# Nanobody contacts with an Acinetobacter AraC family regulator

The target was an AraC family transcriptional regulator from Acinetobacter, possibly just one domain of it. Its binding site consisted mostly of strands and loops, mixing aromatic, aliphatic and charged side chains.

Target sequence: MAVAHTNVLDLLGKQVSFLYILKHESKEYSFDYSGVITHIVVSLSGSVKIAIDDGDFYSLEELREFTIDSEKTD

Starting nanobody: QVQLVESGGGLVQAGGSLRLSCAASGSISRIFRVGWYRQAPGKERELVAAILGRSGTYYADSVKGRFTISRDNAKNTVYLQMNSLKPEDTAVYYCNFEYRSGNVFDDSRPSYWGKGTPVTVSS

All structures and binding effects here were computed predictions, not experimental findings. Numbering ran sequentially along each chain, without an antibody scheme. Each mutant was made from the incumbent, the best design up to that point, and edited positions always belonged to the binder.

## The three CDRs and the target's aromatic face

Mutant 1 changed Y to H at position 58, which lay against target Y29 and F31, and D to N at position 107, which formed a salt bridge with target K49. The predicted effect on binding was unfavorable. No reliable binding arrangement emerged; a smaller ring and a lost charge could each have contributed.

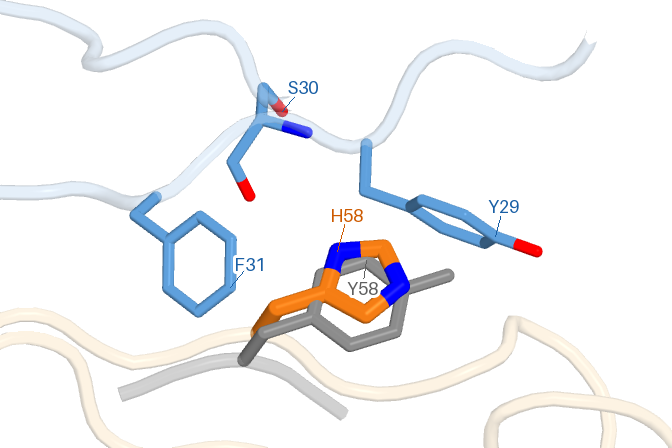
Y to H at position 58 beside target Y29 and F31, with the old side chain gray, the new orange and the target blue. Throughout, dashed lines are the polar contacts of just the one model drawn; the discussion ignores those that don't recur across predictions.

Mutant 2 changed S to F at position 29, which had no steady target contact, and I to A at position 31, which grazed target D56. The modelled interaction was roughly preserved, and the incumbent stayed. The binder shifted: its F32 lost its packing, while its T57 gained a backbone hydrogen bond to target D32 and its F105 met target H24, perhaps in compensation.

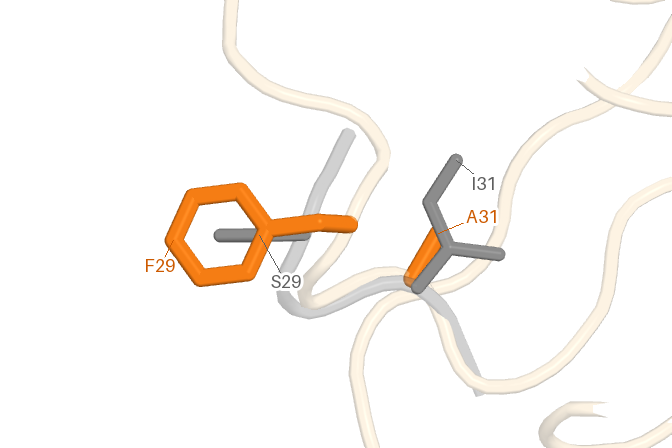
S to F at position 29 and I to A at position 31, with the old binder superimposed on the new pose.

Mutant 3 combined I to A at position 31, L to Y at position 52 and V to F at position 104. Binder L52 had touched target Y20, F31 and Y58, while binder V104 met target F57 and hydrogen-bonded through its backbone to target K49. All told, predicted binding was weaker. Placement became uncertain, possibly because the larger rings fitted poorly.

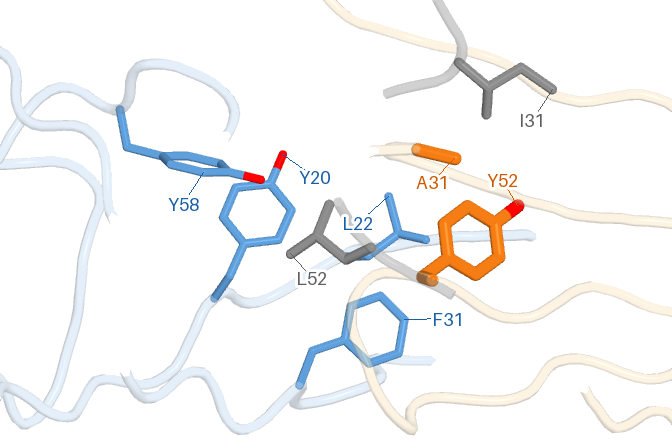
L to Y at position 52 and I to A at position 31, with target Y20, F31 and Y58.

Mutant 4 changed R to A at position 33, which rested on target L22, V to M at position 34, which had no steady partner, and V to P at position 104. The binding prediction was unfavorable, with no dependable pose. Proline constrains the backbone and may have disturbed the hydrogen bond to target K49.

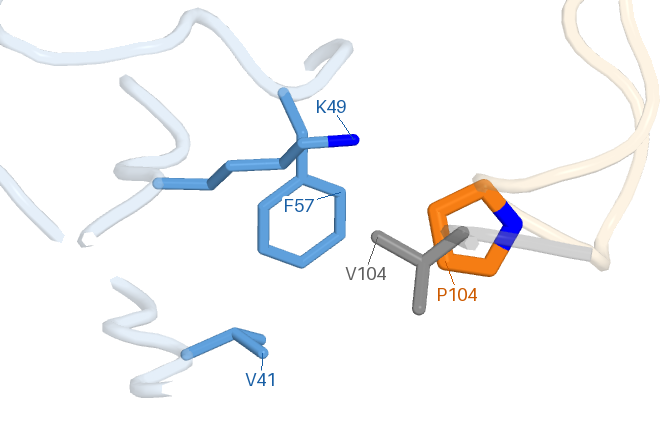
V to P at position 104, with target V41, K49 and F57.

Mutant 5 changed I to T at position 31, R to P at position 33 and G to F at position 56, which skimmed target F31, D32 and Y33. The computed interaction was weakened. The complex was poorly defined, perhaps because adding proline or removing glycine strained a loop.

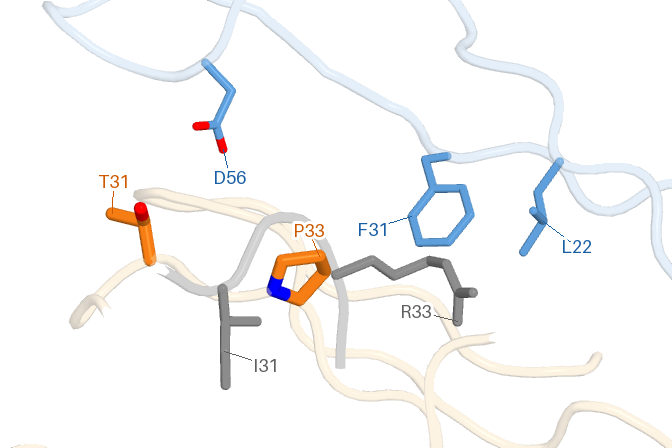
R to P at position 33 and I to T at position 31, overlaid on the earlier pose near target L22, F31 and D56.

Mutant 6 changed L to N at position 52 and Y to R at position 58, both on the aromatic face, plus G to L at position 53, which brushed target Y33, D56 and Y58. Overall, it was expected to bind more weakly. No clear pose formed, and polar replacements plausibly suited the target's rings less well.

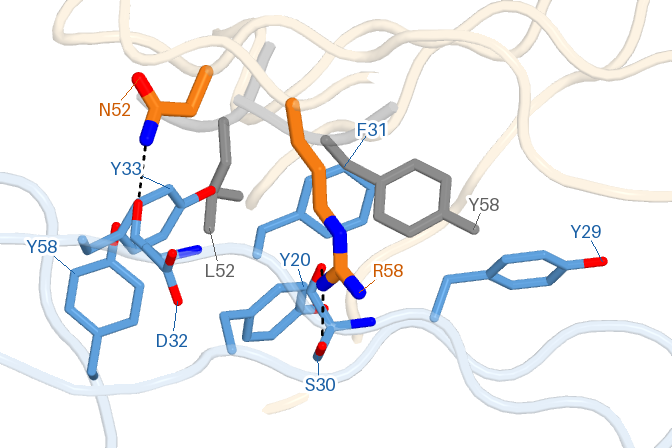
L to N at position 52 and Y to R at position 58, with target Y20, Y29, F31 and Y58.

Mutant 7 changed R to P at position 33, G to A at position 53 and R to K at position 109, where arginine hydrogen-bonded to target Y20 and paired with target E62. The computed verdict was unfavorable, and the geometry uncertain. Lysine kept the charge with fewer hydrogen-bonding options, though proline was equally suspect.

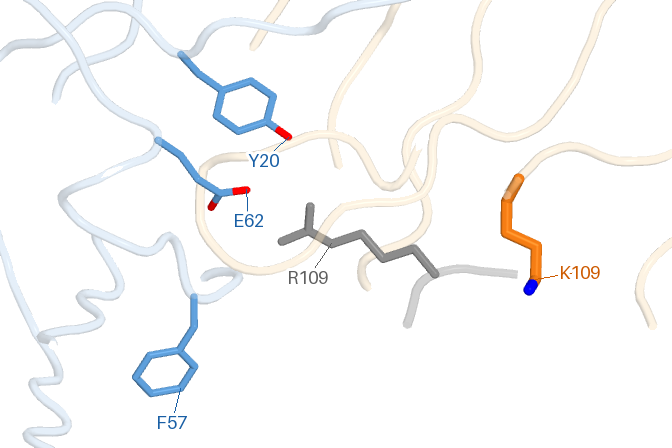
R to K at position 109, overlaid on the earlier pose near target Y20, F57 and E62.

Mutant 8 changed I to N at position 31, near target D56, and Y to V at position 58, over target Y29 and F31. The predicted interaction weakened. The binder found no settled position, perhaps because valine could not cover those rings.

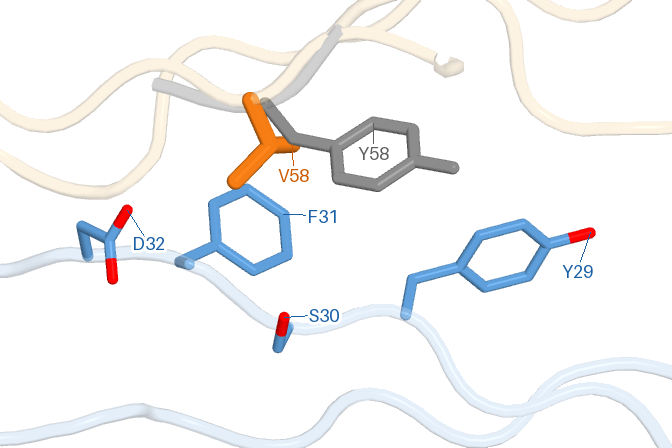
Y to V at position 58, overlaid on the earlier pose near target Y29 and F31.

Mutant 9 changed F to Y at position 32, which nestled against target Y20, D56 and Y58, G to S at position 53, and S to T at position 55, which grazed target Y33. Altogether, modelled binding was weaker. Without a trustworthy pose, the contacts offered no explanation.

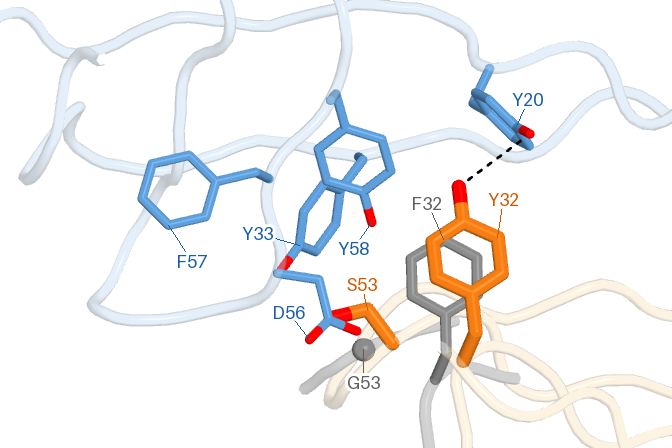
F to Y at position 32 and G to S at position 53, with target Y20, D56 and Y58.

## CDR2 beside target Y20 and F31

Mutant 10 changed L to Y at position 52, amid the target's rings, and T to I at position 57, which lightly touched target F31 and D32. The predicted call was unfavorable, so the starting design remained the incumbent. As in mutant 3, placement was unreliable; burying the tyrosine hydroxyl may have been costly.

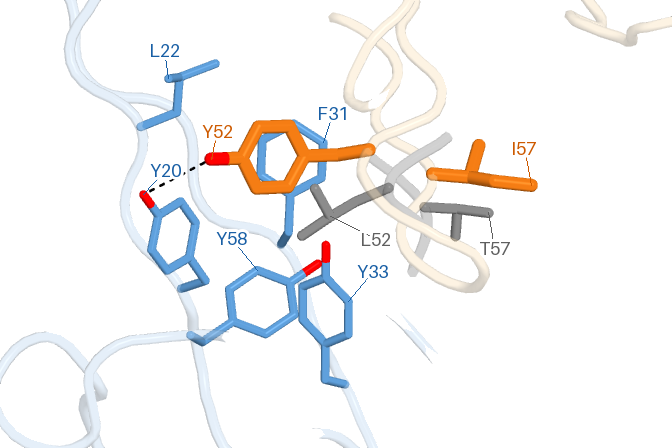
L to Y at position 52 and T to I at position 57, with target Y20, F31 and Y58.

Mutant 11 changed R to S at position 30, which lacked steady contact, L to F at position 52, and R to N at position 54, which skirted target Y33 and D53 through G55. The modelled interaction was strengthened, and this became the incumbent. Binder F52 lay against target Y20 and F31, and binder E44 and D106 gained hydrogen bonds to target S26 and K49, respectively, although binder A50 and Y58 lost some packing. A ring without a hydroxyl plausibly suited this patch, but no edit was isolated.

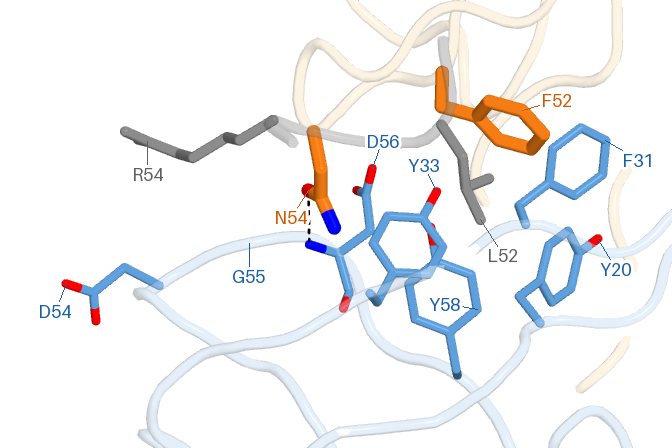
L to F at position 52 and R to N at position 54, with target Y20, F31 and D56.

## CDR3 and its neighbors around target K49 and D56

Mutant 12 changed F to L at position 105, which rested on target V41, and R to I at position 109, which now engaged target E62 and the backbone of target F57. All told, it was predicted to bind more weakly. Both replacements made only glancing contact, suggesting that reduced packing and the lost salt bridge mattered.

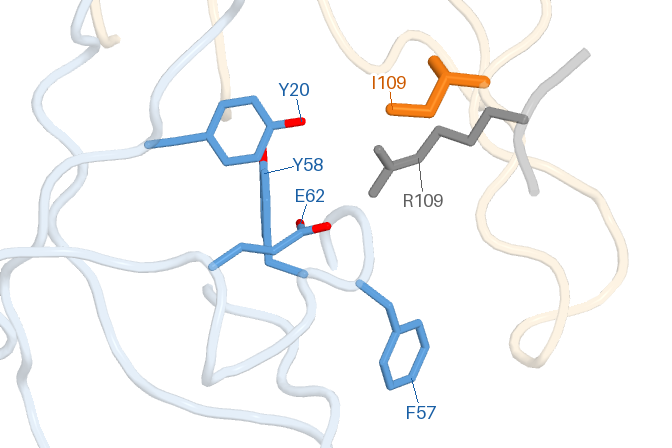
R to I at position 109, with target Y20, F57 and E62.

Mutant 13 changed I to A at position 31 and S to P at position 108, neither then in steady contact with the target. The computed effect on binding was favorable, and both edits were kept. Neither new residue engaged the target; binder R45 reached target H24, while binder D107 lost its salt bridge. These contacts did not explain the gain, though proline may have steadied CDR3.

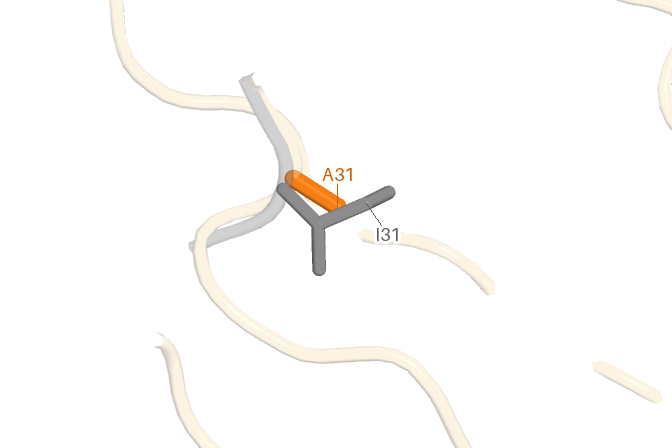
I to A at position 31, with no target residue close enough to draw.

Mutant 14 changed V to M at position 34, still without a steady partner, and F to M at position 105, against target V41. The predicted interaction strengthened, making this the incumbent. Binder M105 spread across target V41, S47 and K49, and binder D107 regained its bridge to K49. Flexible methionine probably fitted this surface better, although binder M34 could have helped indirectly.

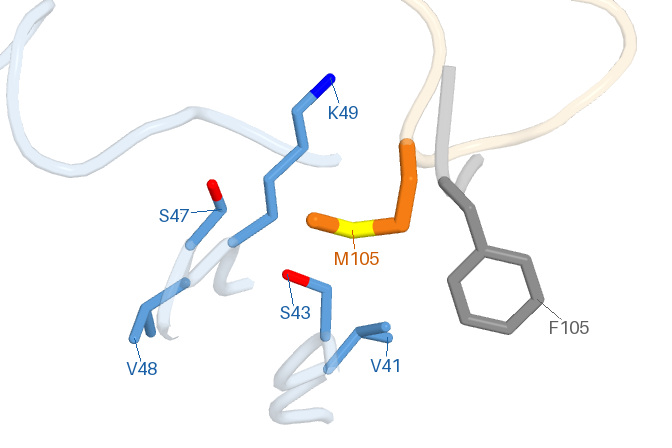
F to M at position 105, with target V41, S47 and K49.

Mutant 15 changed F to L at position 32, against target Y20, D56 and Y58, and R to D at position 100, which formed a salt bridge with target D56. Taken together, the edits made predicted binding far weaker. No convincing pose remained, likely because acid now faced acid and an aromatic contact was gone.

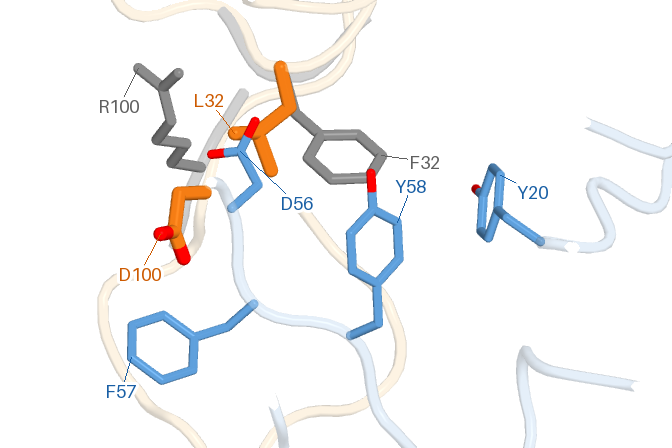
F to L at position 32 and R to D at position 100, overlaid on the earlier pose near target Y20, D56 and Y58.

Mutant 16 changed G to N at position 53, which grazed target D56, and M to Q at position 105, which covered target V41, S47 and K49. The binding prediction was unfavorable. Binder N53 and Q105 only brushed the target, binder R100 lost packing, and binder D107 lost its bridge. Glutamine, though similar to methionine in length, was perhaps too polar.

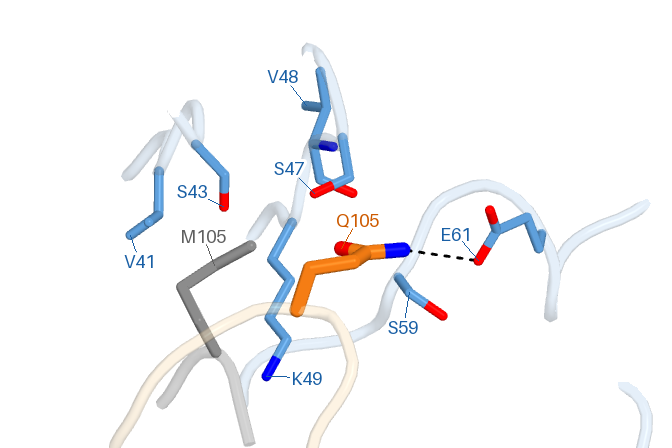
M to Q at position 105, with target V41, S43, S47 and K49.

Mutant 17 changed N to R at position 54, which skimmed target Y33 and D56, Y to H at position 58, over target Y29 and F31, and M to F at position 105. The modelled interaction was greatly weakened. Binder R54 had no steady partner, H58 kept only target F31, and F105 kept only target V41. Reduced coverage of both patches was a likely cause.

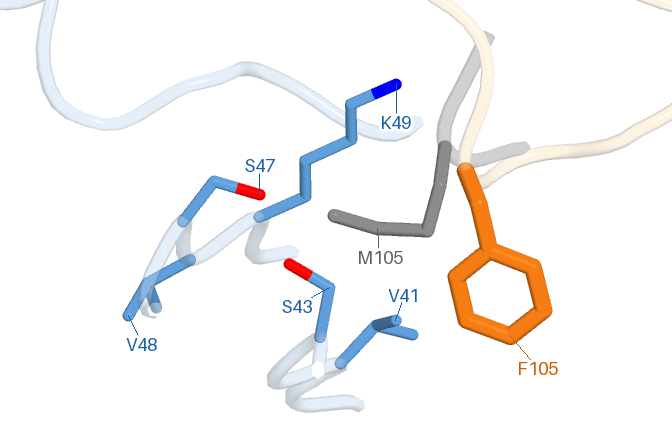
M to F at position 105, with target V41, S47 and K49.

## The whole interface

Mutant 14 was the overall best, with a confidently modelled interface and far better predicted binding than the start. It carried the new residues S30, A31, M34, F52, N54, M105 and P108.

Final nanobody: QVQLVESGGGLVQAGGSLRLSCAASGSISSAFRMGWYRQAPGKERELVAAIFGNSGTYYADSVKGRFTISRDNAKNTVYLQMNSLKPEDTAVYYCNFEYRSGNVMDDPRPSYWGKGTPVTVSS

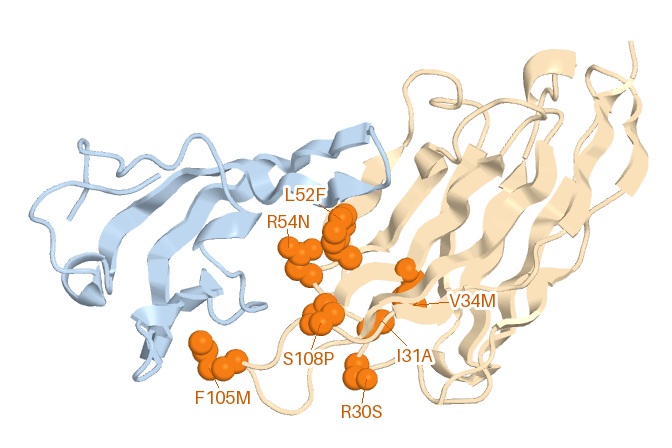
The final complex, with the target pale blue, the binder pale orange and side chains that differ from the start as orange spheres.

The predictions favored aromatic binder residues F32, F52 and Y58 against the target's rings, and a flexible, nonpolar M105 beside a compact V104 near target V41. They also favored matched charges: binder R100 with target D56, binder D107 with target K49, and binder R109 with target E62. Binder framework residues Y37, E44, L47 and W113 met the target between H24 and Y29 but were never edited.

Because edits came in groups, the cautions remained inferences. The predictions favored avoiding polar side chains at binder positions 52 and 105, proline at 33 or 104, replacement of binder F32, G53 or Y58, and loss or reversal of the paired charges.